The starting design was a helical minibinder of 66 residues, modelled with its first and third helices lying across the strands and adjoining loops of the ATP synthase epsilon chain from Hyphomicrobiales.

Target sequence: MAKSFLFELVSPEQLLLSEQAQEVVLPGSEGYMTILPDHSPVMTSVTPGVITVKTATGQMSFVVYGGFADINRHGCSLLAESAVSLEKFDEQDLERRINEARDVFNEAENDEARNKAEDFLHQLTSVENVISTI

Starting binder sequence: SSSPLSFEQAVDIIEKFSKYLDPEDKEKIESMIKEAGDDEEAYKELFKILIELLKEQIEEYKALNQ

Folding the sequences together gives this model.
Amino acid sequence: MAKSFLFELVSPEQLLLSEQAQEVVLPGSEGYMTILPDHSPVMTSVTPGVITVKTATGQMSFVVYGGFADINRHGCSLLAESAVSLEKFDEQDLERRINEARDVFNEAENDEARNKAEDFLHQLTSVENVISTI
Amino acid sequence: SSSPLSFEQAVDIIEKFSKYLDPEDKEKIESMIKEAGDDEEAYKELFKILIELLKEQIEEYKALNQ
């Protein structure tokens, strides 16, 4: 039998996925990372980007707009601030999020807030590029 | 030595998402955050509890709105 682990993707109002996965690729704090069965324990923030989940029956992708993941030998649980399946991805929603993030950057009151807003804006504007490479 | 950035972000995320819980569950999580301090294992347990509470609330609201 192929090895798998439980992957759960949860947003405040929706359980988007709860399945056995063979591989999950997610945008961690230091870049995209690959989660396989028996992964060593780690907790990471999740930046805006695309989650890809391989299961025994196929592959699924989700657009995520921030969150947090707890990874261990038995599974991966991801709590997303907002996420949508790639099939339901809305470019107008992304554009609204980019405009909002740009306003936060322009209105930042200090260098720390501005740097955080710039990083977030960069990750948001990269989402369509990541989608196009899938 | 300083804490990993992802650990501090976990605290912020747990606090942020607790706001979506019904009041009694929100108070439970907020109390557990105060008790956890900087205990990493306590936050891992909190994260699991938060996820389970959100899943239960999602299912409960589906039942009420059908």

All complexes described here were computed, and the binding outcomes drawn from them are predictions, not measurements.

In binder helix 1, Ala10 and Ile13 rested on target Phe68, and Lys16 formed a salt bridge with target Glu81. Binder Phe17 and Tyr20 both met target Pro12. In helix 3, Phe47, Leu50 and Leu54 gathered around target Leu79, Lys44 lay against target Met43, Lys55 paired with target Glu8, and Ile58 covered target Pro12 to Gln14. Each mutant was made from the working design, meaning the best binder up to that point, and every mutation was in the binder.

Mutant 1 changed Phe17 to Ile and Ile58 to Val. Phe17 had touched target Pro12, Leu79, Ala80 and Glu81, and Ile58 target Pro12, Glu13 and Gln14. It was a far poorer predicted binder and could not be placed reliably. A side chain branching close to the backbone may fit position 17 badly, although the mutations were not separated.

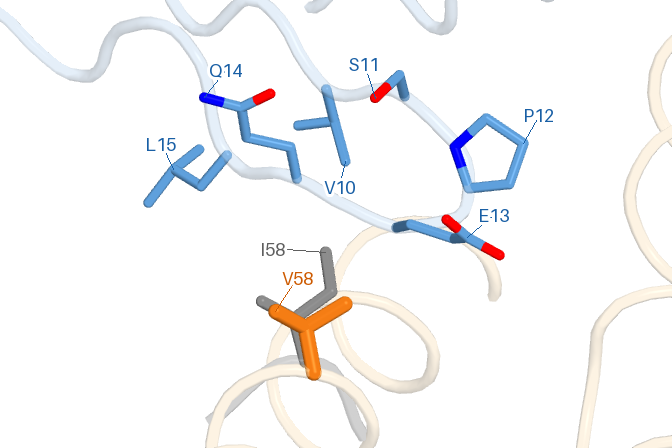
Ile58 to Val, laid onto the earlier pose near target Pro12 to Leu15, with the old side chain gray, the new one orange and target residues blue. Dashes in these pictures mark polar contacts in a single prediction; some don't hold up in repeat predictions, and the text doesn't count them.

Mutant 2 combined Phe17 to Leu, beside target Pro12, with Phe47 to Val, where the ring had spanned target Phe68, Asp70, Ser77 and Leu79. By the model, it was far less likely to bind. No dependable arrangement emerged, perhaps because valine was too short to cover that stretch of strand surface.

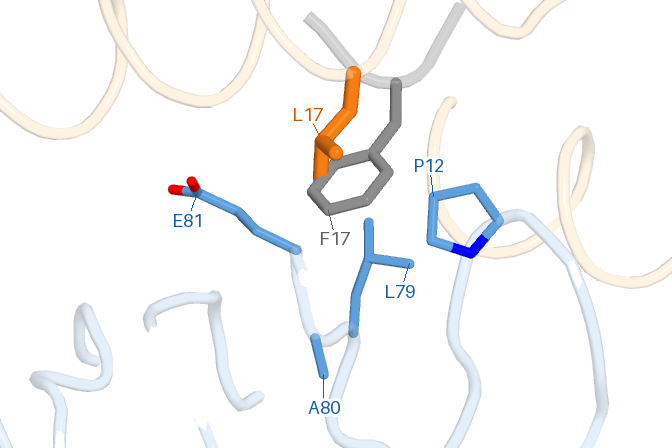
Phe17 to Leu among target Pro12, Leu79, Ala80 and Glu81.

Mutant 3 carried Phe17 to Ala and Ile58 to Met, replacing two residues that both touched target Pro12. It was a much poorer predicted binder, with no settled position on the target. Alanine plausibly left the space between target Pro12 and Leu79 empty, but the methionine may also have contributed.

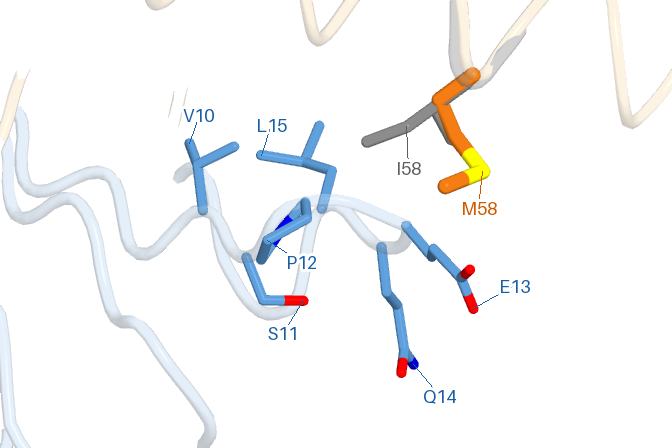
Ile58 to Met, laid onto the earlier pose beside target Pro12, Glu13 and Gln14.

Mutant 4 changed Ala10 to Leu, over target Phe68, and Lys48 to Arg, where the lysine had only grazed target Asp70. It was a better predicted binder and became the working design. Leu10 stayed on target Phe68, while Arg48 reached target Met43 and formed a salt bridge with Asp70. Both the larger hydrophobic side chain and the new charge pair may have helped.

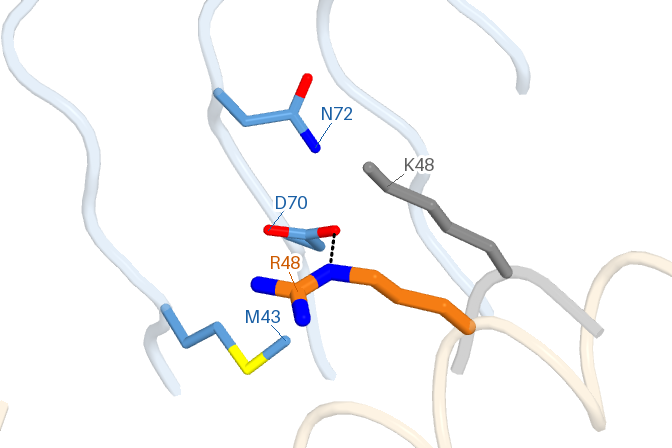
Lys48 to Arg with target Met43, Asp70 and Asn72.

Mutant 5 introduced Glu8 to Lys and Phe47 to Lys. Binder Glu8 had paired with target Lys116 while lying near the like-charged Glu112, and Phe47 had touched target Phe68, Asp70 and Leu79. Binding was far less likely, by the model, and no reliable complex formed. Burying a charge against two hydrophobic target residues was probably costly, as the loss of the salt bridge may also have been.

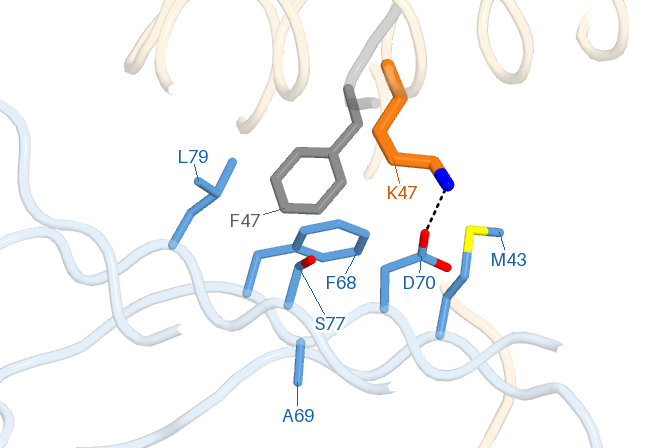
Phe47 to Lys facing target Phe68, Asp70 and Leu79.

Mutant 6 carried Ile13 to Tyr, Phe47 to Trp and Ile51 to Asn. Ile13 had contacted target Gly67, Phe68 and Glu81, Phe47 the patch around target Leu79, and Ile51 target Ser77 and Leu79. It was a far poorer predicted binder and docked differently. Tyr13 hydrogen-bonded to target Glu8, Trp47 moved onto target Val10 to Pro12, and Asn51 bonded to the backbone of target Phe68. Added bulk and polarity together probably spoiled the original hydrophobic fit.

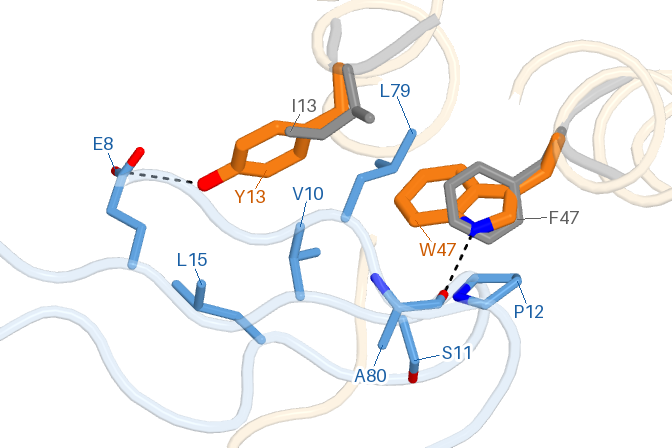
Phe47 to Trp and Ile13 to Tyr near target Glu8, Val10, Pro12 and Leu79, with the old binder laid onto the new pose.

Mutant 7 changed Arg48 to Lys, Ile51 to Val and Ile58 to Leu, at sites facing target Met43 and Asp70, Ser77 and Leu79, and Glu13 and Gln14, respectively. It was about as likely to bind, by the model, and was not kept. Lys48 touched target Asp70 without a salt bridge, Val51 kept the same partners, and Leu58 added target Leu15. Small gains and losses may have cancelled.

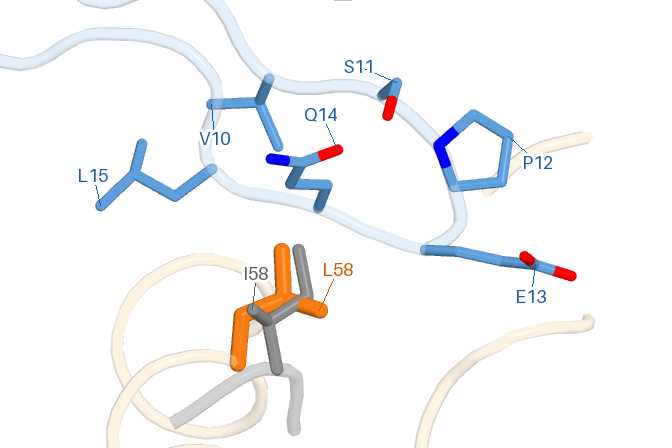
Ile58 to Leu beside target Glu13, Gln14 and Leu15.

Mutant 8 paired Phe17 to Tyr, between target Pro12 and Glu81, with Arg48 to Ile, at the salt bridge to target Asp70. It was a poorer predicted binder. Tyr17 gained a hydrogen bond to the backbone of target Glu81 but left Ala80, and Ile48 touched only target Asp70. The new bond may not have repaid the lost charge pair.

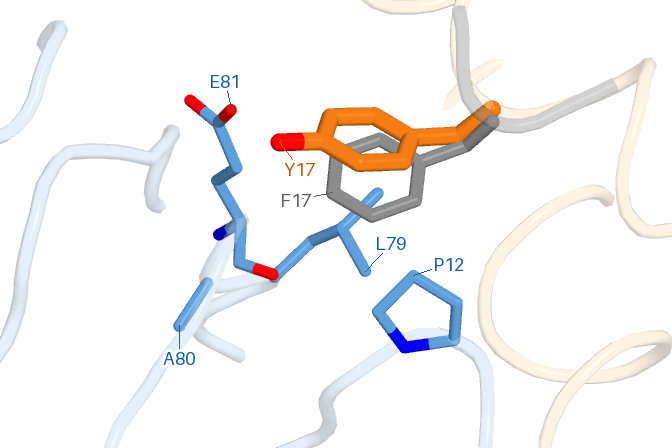
Phe17 to Tyr with target Pro12, Leu79, Ala80 and Glu81.

Mutant 9 introduced Ser1 to Tyr, Leu10 to Val and Lys55 to Thr. Ser1 had brushed target Val42, Leu10 had rested on target Phe68, and Lys55 had met target Val10 and paired with target Glu8. By the model, this mutant was much less likely to bind. It adopted another pose, with Tyr1 on target Lys88, Thr55 on target Ser45, and Val10 lacking a steady partner. Shortening an anchor in each helix may have released the original arrangement.

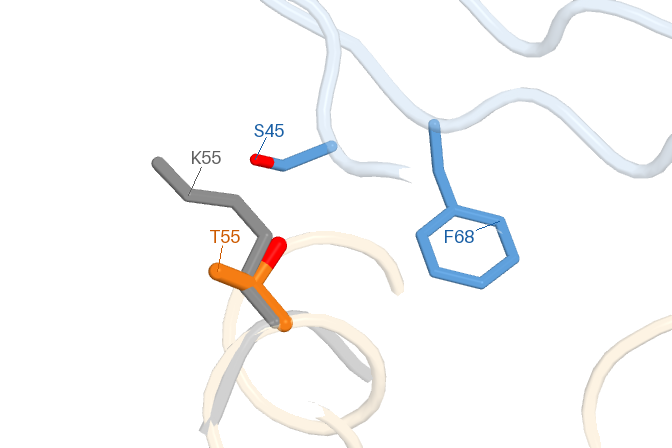
Lys55 to Thr near target Ser45 and Phe68, with the old binder laid onto the new pose.

Mutant 10 changed Gln9 to Leu and Phe47 to Lys. Gln9 had hydrogen-bonded to target Ser45, and Phe47 had covered target Phe68, Asp70 and Leu79. The result was a far poorer predicted binder whose placement was uncertain. Its resemblance to mutant 5 suggested the shared Lys47 as the main cause.

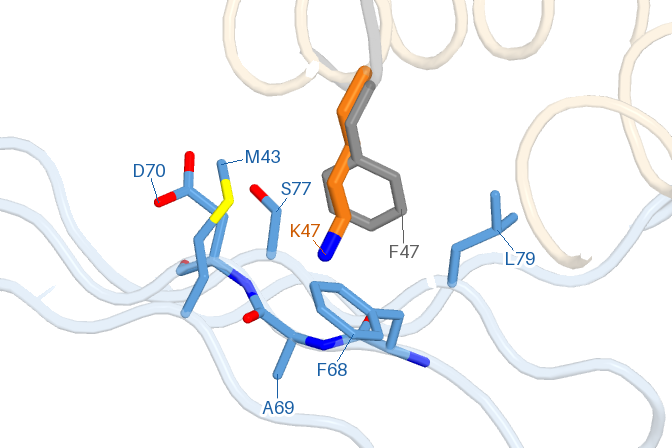
Phe47 to Lys, laid onto the earlier pose against target Phe68, Asp70 and Leu79.

Mutant 11 carried Ile13 to Ala, opposite target Gly67, Phe68 and Glu81, and Ile58 to Ala, opposite target Glu13 and Gln14. It was a comparable predicted binder, and the working design was retained. Ala13 kept target Phe68, and Ala58 met target Gln14 and Leu15. The binder shifted, losing contacts that included the hydrogen bond to target Ser45, while its Leu5 gained a backbone hydrogen bond with target Met43 that may have compensated.

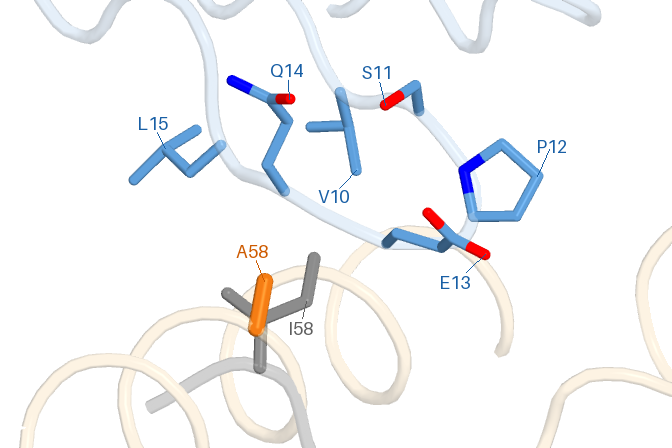
Ile58 to Ala alongside target Glu13, Gln14 and Leu15.

Mutant 12 combined Arg48 to Gln, facing target Met43 and Asp70, with Ile58 to Leu, facing target Glu13 and Gln14. The model made it less likely to bind. Gln48 offered target Asp70 a hydrogen bond in place of the salt bridge, Leu58 kept the same partners, and Leu54 lost target Leu79. Because Leu58 had been tolerated in mutant 7, the missing positive charge was the likelier cause.

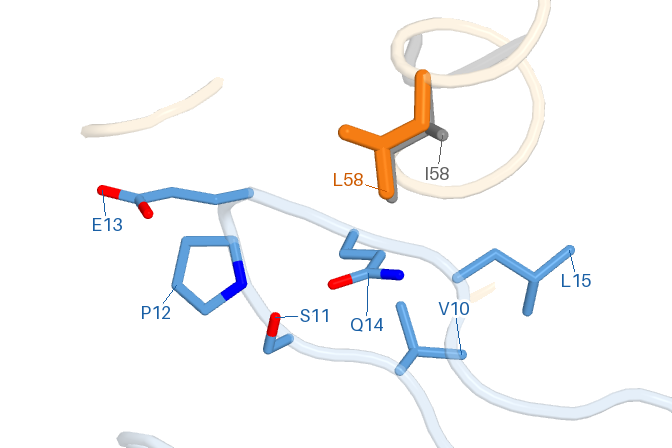
Ile58 to Leu near target Pro12, Glu13 and Gln14.

Mutant 13 changed Phe17 to Leu, Phe47 to Ala and Arg48 to Gln. Both rings had touched target Leu79, and Arg48 had paired with target Asp70. It was a much poorer predicted binder, without a trustworthy pose. Removing the ring at 47 together with the neighbouring charge probably left little to hold the target surface around Asp70.

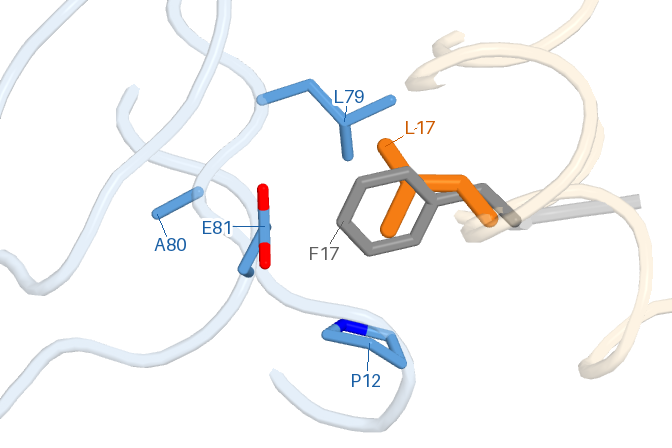
Phe17 to Leu, laid onto the earlier pose among target Pro12, Leu79, Ala80 and Glu81.

Mutant 14 introduced Ile51 to Phe, over target Ser77 and Leu79, and Ile58 to Val, over target Glu13 and Gln14. It was more likely to bind, by the model, and became the working design. Phe51 additionally reached target Glu8, Val10 and Leu78, and Val58 lay along target Pro12 to Leu15. Binder Leu54 moved from target Leu79 to Val10 and Pro12. The ring probably covered the strands more fully, and the smaller valine may have let the helix settle.

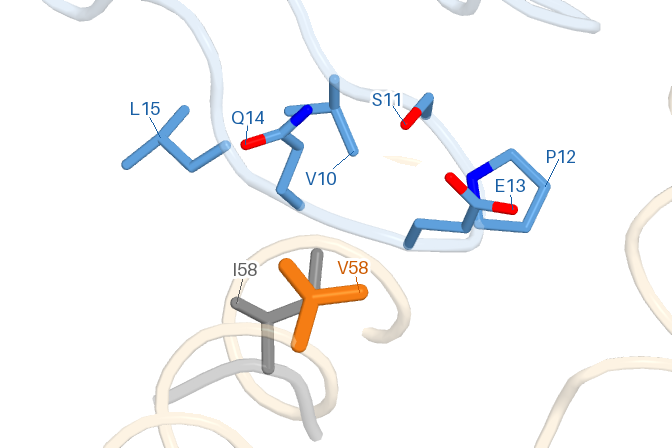
Ile58 to Val with target Pro12, Glu13, Gln14 and Leu15.

Mutant 15 changed Leu10 to Val and Lys16 to Leu. Leu10 had by now been touching target Met43 and Phe68, and Lys16 had paired with target Glu81. It was a far poorer predicted binder. Val10 only skimmed target Met43, Leu16 met target Glu81 without a charge to offer, and Arg48 lost its salt bridge to target Asp70. Thinner packing and weaker charge pairing probably acted together.

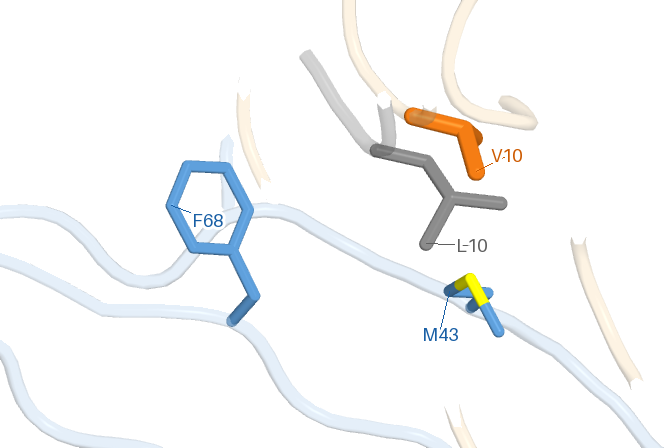
Leu10 to Val opposite target Met43 and Phe68.

Mutant 16 carried Leu10 to Tyr, Tyr20 to Trp and Leu54 to Val. Leu10 had contacted target Met43 and Phe68, Tyr20 target Pro12, and Leu54 target Val10 and Pro12. By the model, binding was less likely. Both new rings kept the old partners, Val54 exchanged target Pro12 for Leu79, and Phe47 lost target Met43. These modest changes did not clearly explain the result.

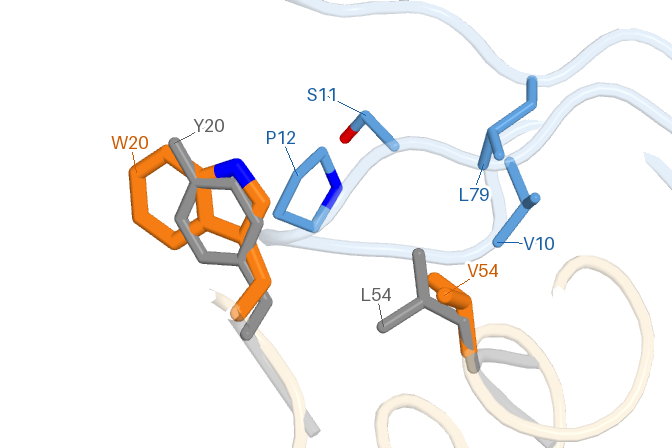
Leu54 to Val and Tyr20 to Trp around target Val10, Pro12 and Leu79.

Mutant 17 introduced Ser6 to Val, Gln9 to Glu and Ile13 to Ala. Ser6 had lightly touched target Met43 and Phe68, Gln9 had by now only brushed target Ser45 and Phe68, and Ile13 had rested on target Phe68. It was a better predicted binder and was carried forward. Glu9 lay against target Ser45 and hydrogen-bonded to it, while Val6 and Ala13 kept the earlier contacts. A carboxylate accepts hydrogen bonds well from serine, which may explain the gain, though no mutation was isolated.

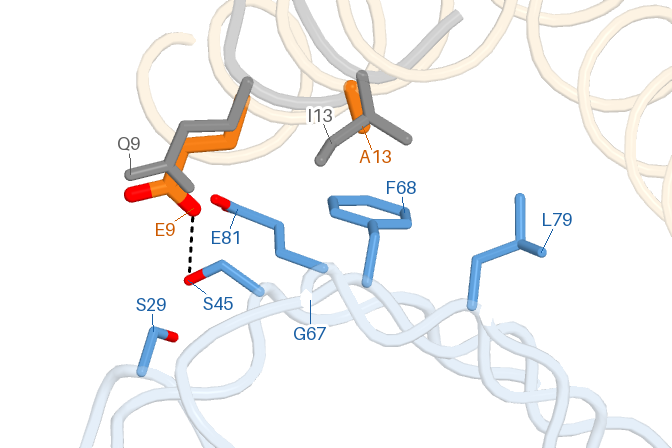
Gln9 to Glu and Ile13 to Ala near target Ser45, Gly67 and Phe68.

Mutant 18 paired Leu54 to Met, on target Val10 and Pro12, with Lys62 to Glu, where the lysine had no consistent target partner. The modelled likelihood of binding was essentially unchanged, and neither mutation was kept. Met54 added target Leu79, and Glu62 hydrogen-bonded to the backbone of target Leu15. The cost of ordering flexible side chains may have offset these contacts.

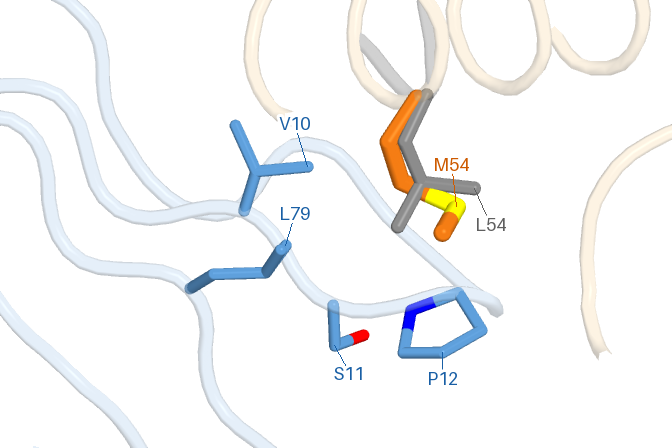
Leu54 to Met with target Val10, Pro12 and Leu79.

Mutant 19 changed Phe17 to Leu, among target Pro12, Leu79, Ala80 and Glu81, and Lys28 to Leu, a helix 2 site without lasting target contact. It was a similar predicted binder and was not adopted. Leu17 kept all but target Ala80, and Leu28 remained unengaged. An aromatic ring at 17 therefore seemed dispensable in this background, suggesting that mutants 2 and 13 had suffered mainly from their other mutations.

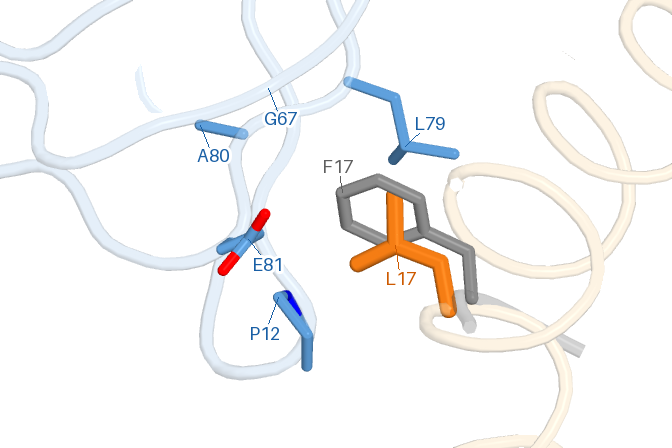
Phe17 to Leu beside target Pro12, Gly67, Leu79 and Glu81.

The best design overall was mutant 17, a far better predicted binder than the start, with a confidently modelled interface. It had accumulated Ser6 to Val, Gln9 to Glu, Ala10 to Leu, Ile13 to Ala, Lys48 to Arg, Ile51 to Phe and Ile58 to Val.

Final binder sequence: SSSPLVFEELVDAIEKFSKYLDPEDKEKIESMIKEAGDDEEAYKELFRILFELLKEQVEEYKALNQ

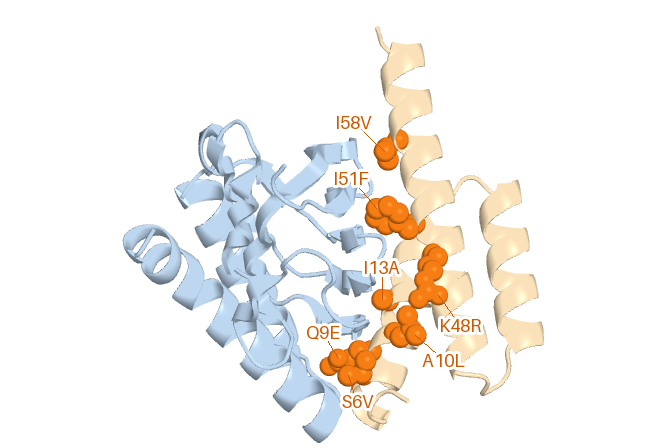
The final complex, with the target pale blue, the binder pale orange and side chains that differ from the start as orange spheres.

Against this target, the predictions favored a hydrophobic binder face spread across target Val10, Pro12, Met43, Phe68 and Leu79. That face was carried by phenylalanines at binder positions 47 and 51, leucine at 10, phenylalanine or leucine at 17, and leucine or methionine at 54. Positions 13 and 58 accepted smaller side chains, with alanine and valine in the best design. Around this core, the predictions favored matched polar partners: Arg48 for target Asp70, Lys16 for target Glu81, Lys55 for target Glu8, and Glu9 for target Ser45. They disfavored designs that replaced Phe47, shortened Leu10 to valine, put isoleucine or alanine at 17 or asparagine at 51, or removed the positive charge at 16, 48 or 55, although each of these changes was seen only alongside other mutations.